# Stepwise mutation of a minibinder against a UPF0235 protein

The target was UPF0235 protein US89_C0017G0020, from unclassified Candidatus Peregrinibacteria.

Target sequence: MQNLIKGVNYLNVKIHPIAQKSEIKGEMADGTIKIDIAAIPQQGRANKELINFLSKEFKIPTQNISIEQGFTSSRKIVRIVT

Starting binder: QIDQSTLQIAEEWANFTMDWPEEDTSNINVDLIRDFVREQMRRLRDGGLGGDIEEDERELERVKNDPRALLRFLKRFLRALLRILRRPLQ

Predicted complex (target, then binder):
Amino acid sequence: MQNLIKGVNYLNVKIHPIAQKSEIKGEMADGTIKIDIAAIPQQGRANKELINFLSKEFKIPTQNISIEQGFTSSRKIVRIVT
Amino acid sequence: QIDQSTLQIAEEWANFTMDWPEEDTSNINVDLIRDFVREQMRRLRDGGLGGDIEEDERELERVKNDPRALLRFLKRFLRALLRILRRPLQ
């Protein structure tokens, strides 16, 4: 379970696309959250599914979630506004 | 001739998959991998490069239902595909 503060939060994630289901897999030693993403890594589809998944996980609107860094990388910084 | 979208797609797949651990394959969607590889093989054949992929086609059929072997194949296939797609034009 992830505890967000009120306001702006930054989440370091490592994603693996091409998954059967989107799910949190664990935390790396540096605090990066490993996430499997049920989408192909083409044309922003993995990024869109990541945002949708986090929206459901944290129960916040997708417009409050954006990829701040790493749009084309498996390692990303996600900006979340509560 | 292979278009620029094929190169971009291959680069996107490589950027996200080369570091996927081969021992952690329980959640991999093997159908997506097979569909991707078959589509790239089709594009290569349509572009006149089918002879470069003949052995890869046989290997895909051998491994298509084994998630660990298929991921290993995908990584090798992507390296070979990028080598082909980055050749200077004739």
């Amino acid at each position: 379970m992830q505890n967000l503060i009120k306001g702006v939060n930054y989440l370091n994630v490592k994603i693996h696309p091409i998954a059967q289901k989107s799910e949190i897999k664990g935390e790396m030693a540096d605090g990066t959250i490993k996430i499997d993403i049920a989408a192909i890594p083409q044309q922003g589809r993995a990024n869109k599914e990541l945002i949708n998944f986090l929206s459901k996980e944290f129960k916040i609107p997708t417009q409050n979630i954006s990829i701040e860094q790493g749009f084309t990388s498996s390692r990303k910084i996600v900006r979340i506004v509560t | 001739q292979i278009d620029q979208s094929t190169l971009q797609i291959a680069e996107e797949w490589a950027n996200f998959t080369m570091d996927w651990p081969e021992e952690d394959t329980s959640n991999i969607n093997v159908d997506l991998i097979r569909d991707f590889v078959r589509e790239q093989m089709r594009r290569l054949r349509d572009g006149g490069l089918g002879g470069d992929i003949e052995e890869d086609e046989r290997e895909l059929e051998r491994v298509k239902n084994d998630p660990r072997a298929l991921l290993r194949f995908l990584k090798r296939f992507l390296r070979a595909l990028l080598r082909i797609l980055r050749r200077p034009l004739q």

All structures and outcomes below were predicted by computer, and none was measured.

## Step 1: F16Q and P21Q

The F16Q/P21Q variant looked like a better binder than the start in the prediction. In the binder's first helix, Q16 still lay against target P41 and T72–S74 but gave up the phenylalanine's contacts with target I15 and P17. In the following loop, Q21 left target H16. These losses did not explain the gain, and the variant became the working design.

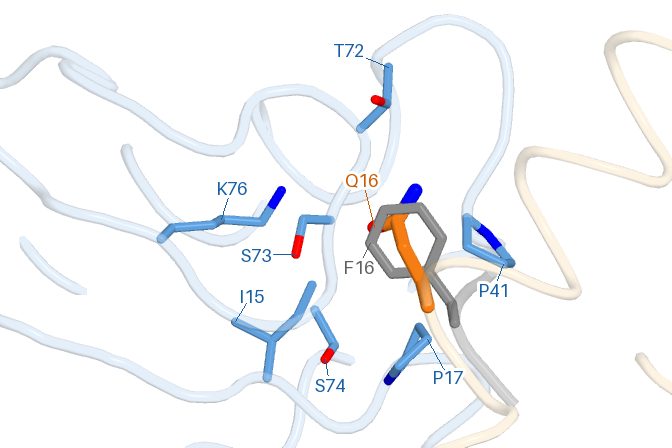
F16Q near target I15, P17, P41 and T72–S74, with the old side chain gray, the new one orange and target residues blue. Only one of the repeated predictions is pictured each time, with dashes for its possible hydrogen bonds; the text counts only contacts that most of the models share.

## Step 2: N15L and F36L

The computed verdict on N15L with F36L was reduced binding. L15 rested against target T72, which the asparagine had only grazed, while position 36, in the second helix, stayed marginal to target Q42. Binder D19 lost a backbone hydrogen bond to target K14, a possible cost.

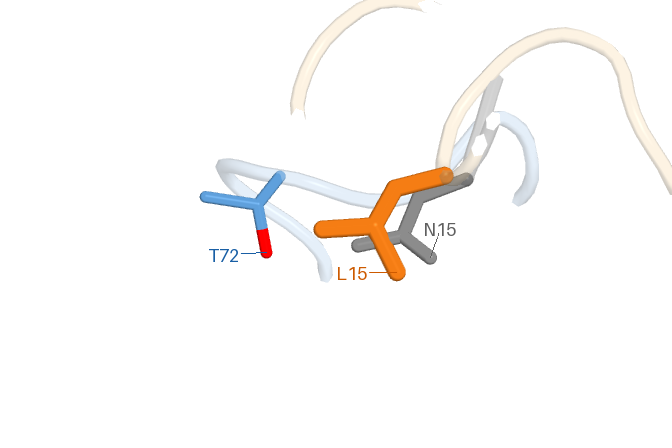
N15L beside target T72.

## Step 3: N27M and I28L

Given the loop mutations N27M and I28L, the binder was expected to bind no differently, so neither was kept. Methionine lost the asparagine's hydrogen bonds to target K21 and D36, but both positions retained backbone bonds to target Q20. New bonds from binder Q16 to target K76 and binder S26 to target D36 may have compensated.

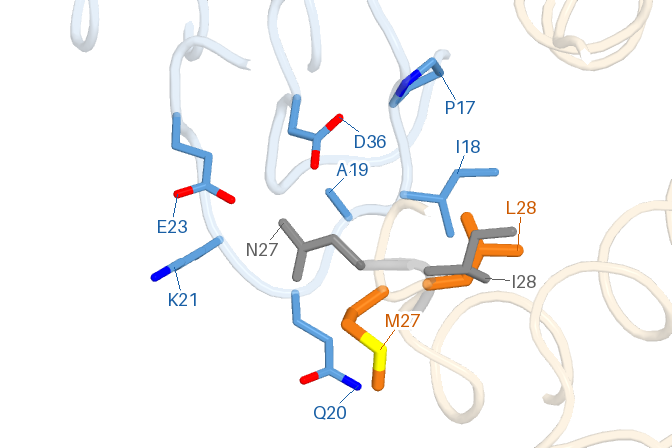
N27M and I28L near target I18, Q20, K21 and D36.

## Step 4: E12R and D19S

The model judged E12R with D19S detrimental. In the first helix, E12 had touched target Q42 and hydrogen-bonded to the backbone of target Q43, whereas arginine only skimmed the area. In the loop, serine lost D19's bonds to target K14 and S74. Both acids seemed better suited to this lysine-bearing target, though their effects were not separated.

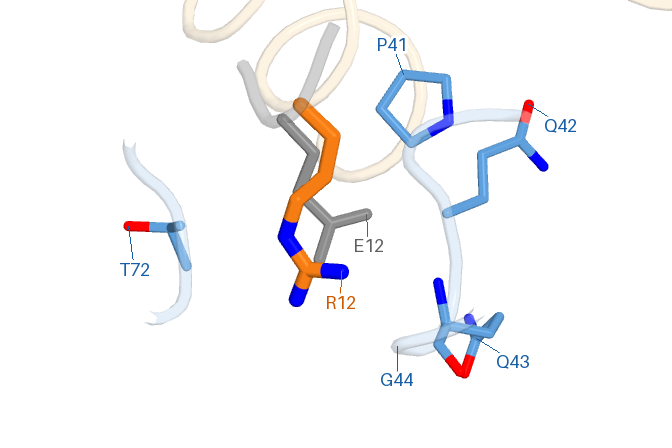
E12R near target P41, Q42, Q43 and T72.

## Step 5: Q21P and I28L

The Q21P/I28L variant looked like a better predicted binder and became the working design. The restored proline again met target H16, and L28 added a nonpolar contact with target I18. Binder Q16 also hydrogen-bonded to target K76. With position 21 back to its original residue, the design differed from the start only by F16Q and I28L.

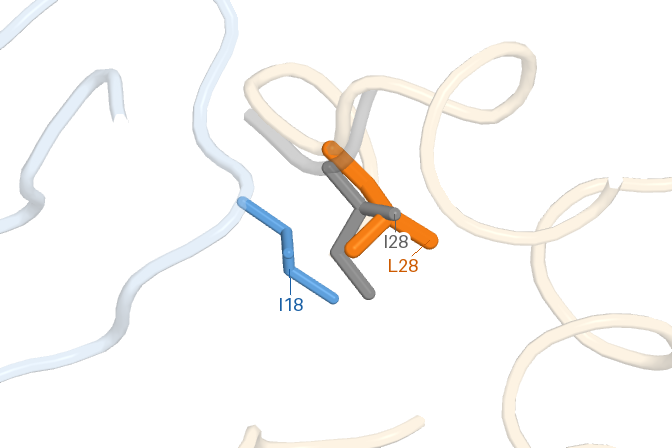
I28L beside target I18.

## Step 6: N27G, N29R and L32A

The predicted verdict on N27G, N29R and L32A was weaker binding. G27 and R29 preserved the loop's backbone pairing with target Q20 and I18, but N27's bonds to target K21, E23 and D36 vanished. In the second helix, alanine hardly reached target I18 and I40, which L32 had covered. Lost polar and hydrophobic contacts could both have contributed.

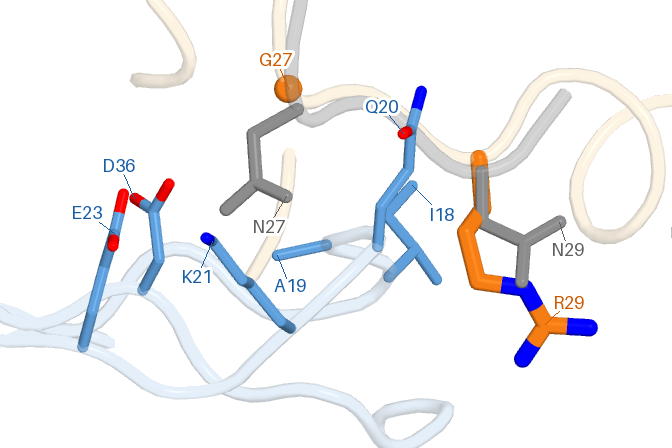
N27G and N29R near target I18, Q20, K21, E23 and D36.

## Step 7: Q16R and D24N

With Q16R and D24N, the binder was expected to bind less well. Arginine reached the backbone of target F71, but replaced the hydrogen bond to target K76 with a probably repulsive pairing of positive charges. Loop position 24 lost only a faint contact with target K25.

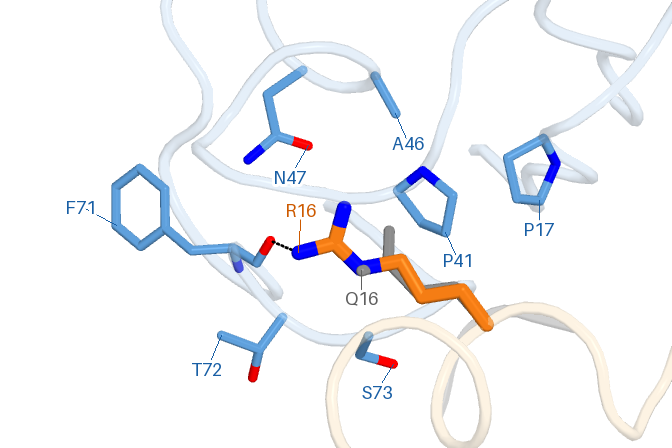
Q16R near target P17, P41, F71 and T72.

## Step 8: N15Y and W20L

N15Y with W20L was modelled as inconsequential and was not retained. Y15 remained at the edge of target T72 and S74. In the loop, L20 kept the tryptophan's contacts with target H16 and I18, while losing target A19 and a bond to the target P17 backbone. The large ring was apparently dispensable.

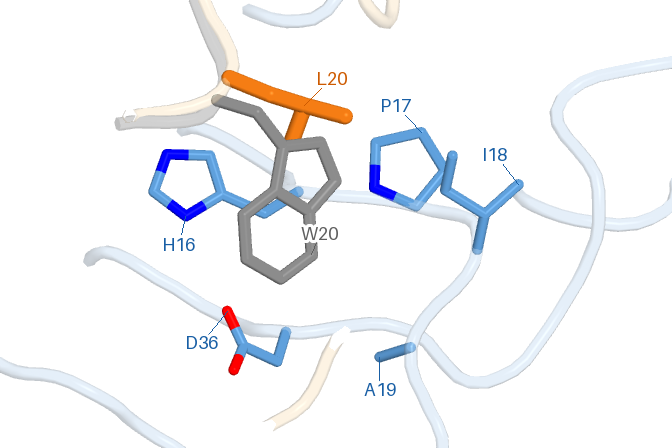
W20L near target H16, P17, I18 and A19.

## Step 9: W13F, D19Q and S26H

The W13F/D19Q/S26H variant looked like a far worse binder in the prediction. In the first helix, F13 still covered target I18, I40 and P41, but lacked the ring NH needed to hydrogen-bond to target Q42. Neutral Q19 lost the salt bridge to target K14 and bonds to target H16 and S74. H26 kept its backbone bond to target Q20, making the other two mutations likelier causes.

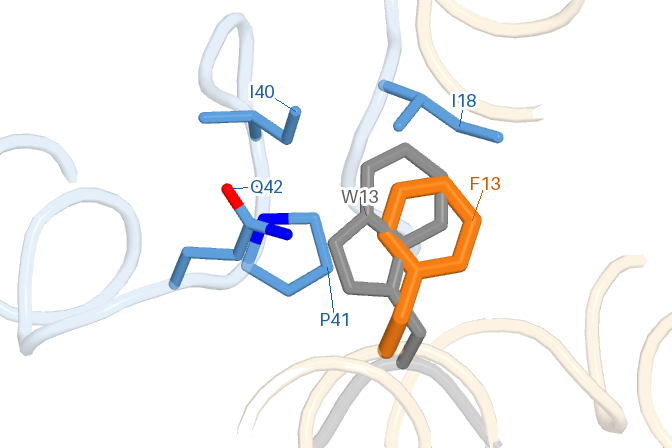
W13F against target I18, I40, P41 and Q42.

## Step 10: P21E and T25R

The computed verdict on P21E with T25R was reduced binding. Glutamate abandoned target H16 and only brushed target K14, while loop position 25 had no lasting contact before or after. Binder Q16 also lost its bond to target K76. Proline's rigidity may have helped position the loop.

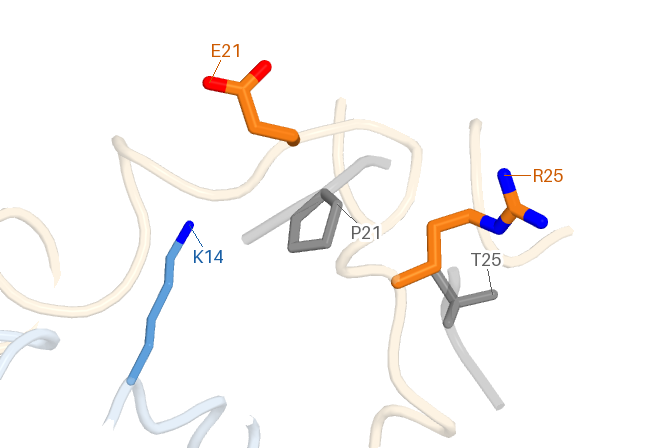
P21E and T25R near target K14, with the old binder overlaid on the new pose.

## Step 11: Q16M and I33V

Given Q16M and I33V, the binder was predicted to bind worse. Methionine stayed against target P17, P41 and T72, but lost target S73, S74 and the hydrogen bond to target K76. In the second helix, the shorter V33 drew back from target I18. Either loss could have mattered.

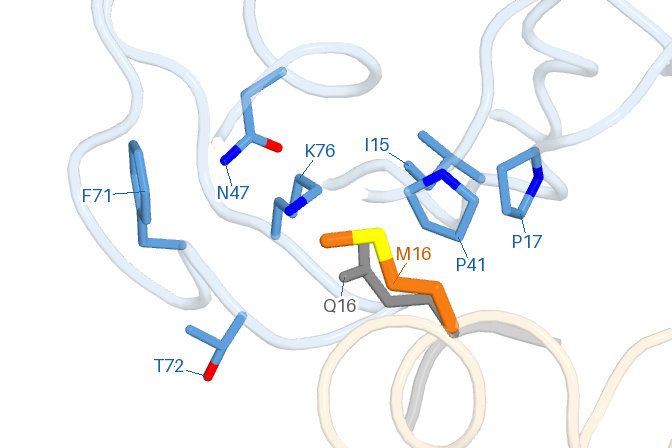
Q16M near target P17, P41, T72 and K76.

## Step 12: I9P and N15S

The model rated I9P with N15S as making no real difference, and the working design stood. Despite its tendency to disturb helices, proline kept position 9's contact with target Q42. S15 gained a bond to the target T72 backbone, perhaps offsetting the loss of binder Q16's bond to target K76.

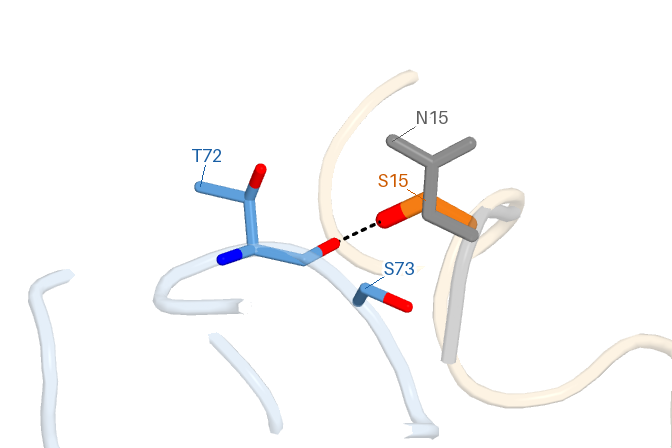
N15S beside target T72 and S73.

## Step 13: E12V and N27I

The E12V/N27I variant looked like a much poorer predicted binder. V12 touched target P41 and T72 but lost the bond to target Q43. I27 kept its backbone pairing with target Q20 while shedding the bonds to target K21, E23 and D36. Since N27M had been tolerated alongside I28L, the change at position 12 or isoleucine's branched shape may have added to the damage.

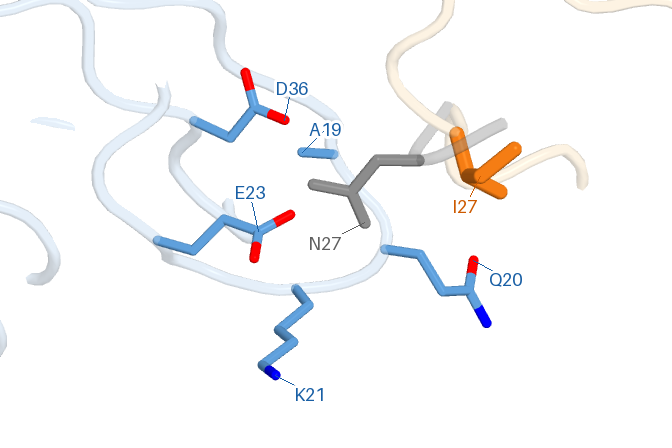
N27I near target Q20, K21, E23 and D36.

## Step 14: T17V and L28S

The modelled verdict on T17V with L28S was sharply reduced binding. Both T17, in the first helix, and L28 had leaned on target I18. Valine barely reached it, serine kept only the backbone bond to target Q20, and the binder shifted. Covering this hydrophobic residue appeared to help hold the pose.

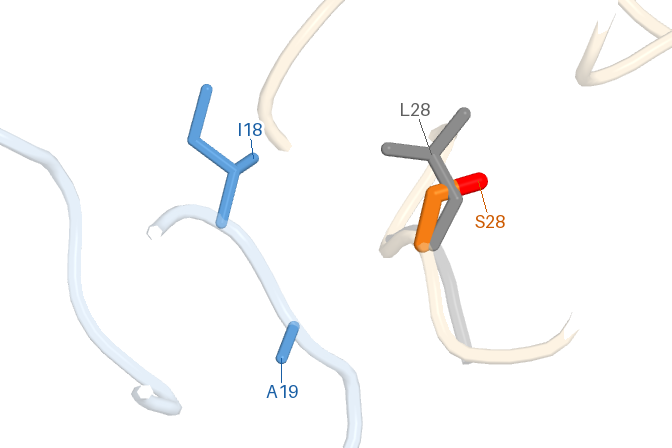
L28S near target I18 and A19.

## Step 15: L28Y and L32I

With L28Y and L32I, the binder was expected to bind far worse. I32 still met target I18 and I40, but Y28 lost contact with target I18. Bonds from binder Q16 to target K76 and binder W20 to target P17 also disappeared. Together with step 14, this suggested that position 28 needed a leucine-like fit.

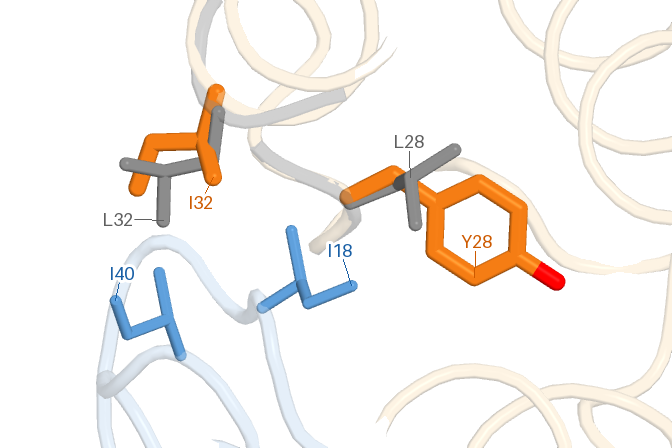
L32I and L28Y near target I18 and I40.

## Step 16: Q1S, W20Y and D31R

Q1S, W20Y and D31R were together predicted to be beneficial and were carried forward. Y20 lay against target H16 and P17, giving up target I18 and A19. Neither the terminal position 1 nor position 31, in the second helix, held a steady target contact. Binder D24 gained a salt bridge to target K25, while binder D19 exchanged its salt bridge with target K14 for a backbone bond. No single mutation could be credited.

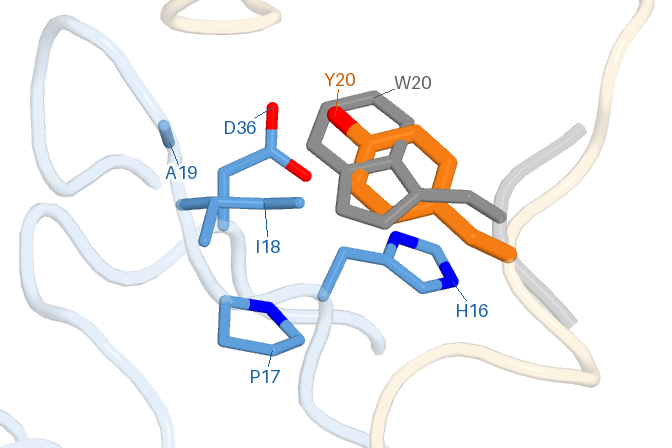
W20Y near target H16, P17, I18 and A19.

## Step 17: Q16W and Y20H

The Q16W/Y20H variant looked like a far worse binder, as the prediction could not place it reliably on the target. Q16 had sat against target P41, T72 and S73 and bonded to target K76, while Y20 had covered target H16 and P17. Tryptophan may have been too bulky, but the new contacts could not be read.

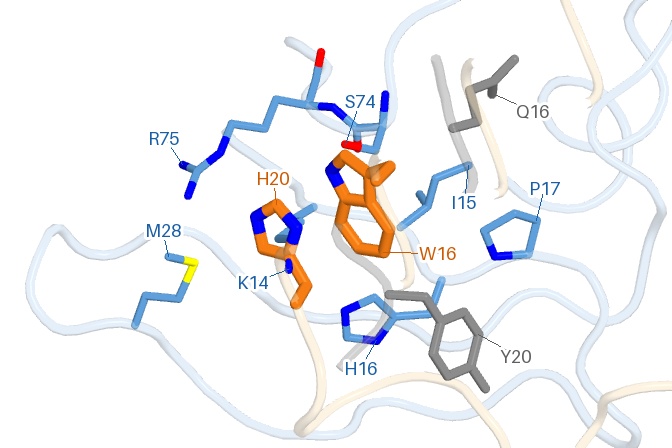
Q16W and Y20H near target K14–P17 and S74, with the variant overlaid on the earlier design's pose.

## Step 18: N27W and F36L

The computed verdict on N27W with F36L was greatly reduced binding. W27 spread over target H16, A19 and D36 and kept its backbone pairing with target Q20, but lost the asparagine's other hydrogen bonds. Added bulk seemed a poor substitute. L36 again hardly met the target, yet it had also featured in step 2's decline and might have shared the blame.

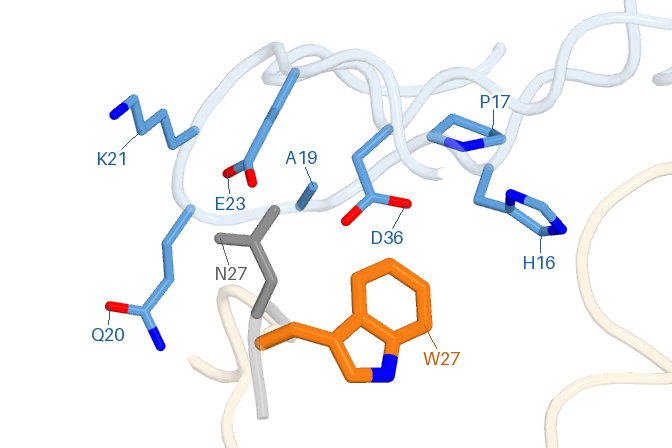
N27W near target H16, A19, Q20, E23 and D36.

## Step 19: D19E, P21I and L74Y

Given D19E, P21I and L74Y, the binder was expected to bind much worse. E19 lost target K14 and S74, I21 lost target H16, and Y74, in the fourth helix, lost a slight contact with target I18. The pose shifted, pulling binder W13 off target I18. Keeping the negative charge at position 19 was not enough in this combination.

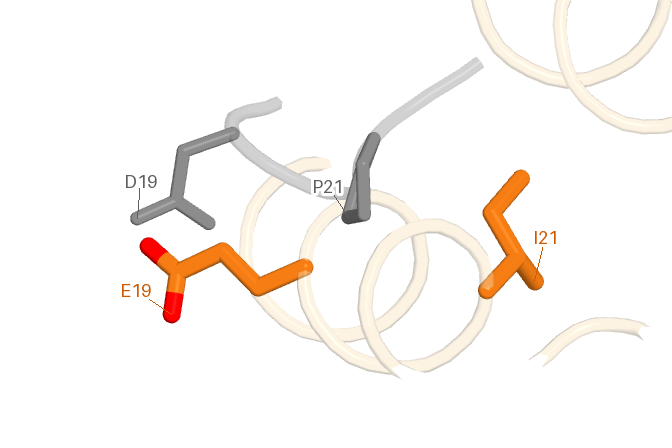
D19E and P21I, with the old binder overlaid on the new pose and no target residue close enough to draw.

## The resulting design

The best design came from step 16 and carried Q1S, F16Q, W20Y, I28L and D31R. It was predicted to bind far better than the start, with a confidently modelled interface.

Final binder: SIDQSTLQIAEEWANQTMDYPEEDTSNLNVRLIRDFVREQMRRLRDGGLGGDIEEDERELERVKNDPRALLRFLKRFLRALLRILRRPLQ

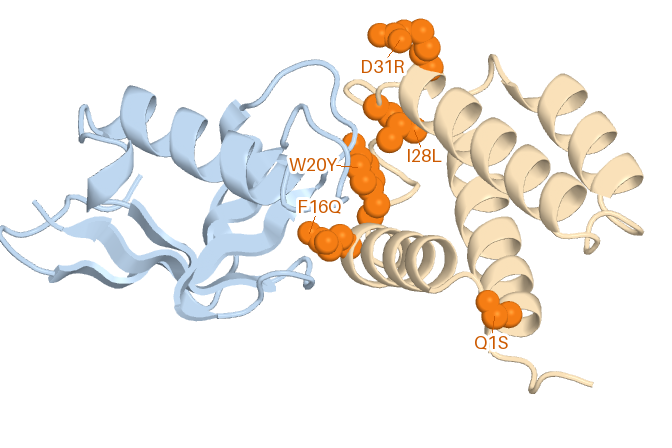
The final complex, with the target pale blue, the binder pale orange and side chains that differ from the start shown as orange spheres.

## What this target wants

The predictions favored hydrophobic cover for target I18, I40 and P41. Binder W13, L28, L32 and I33 supplied it, with W13 also hydrogen-bonding to target Q42. Beside this patch, the backbone of binder residues 26–29 bonded to target I18 and Q20, and N27 reached target K21, E23 and D36.

Around that core, the predictions favored E12 near target Q43, a neutral, polar Q16 near target K76, and a short, acidic D19 near target K14 and S74. Y20 and P21 suited target H16 and P17, although position 20 also accepted tryptophan or leucine. Positions 9 and 15 showed some tolerance.

Predicted binding fell in variants with arginine, methionine or tryptophan at 16, any tested replacement of E12 or D19, glycine, isoleucine or tryptophan at 27, serine or tyrosine at 28, or shorter side chains at 32 and 33. Because mutations came in groups, these are patterns to avoid rather than proven individual effects.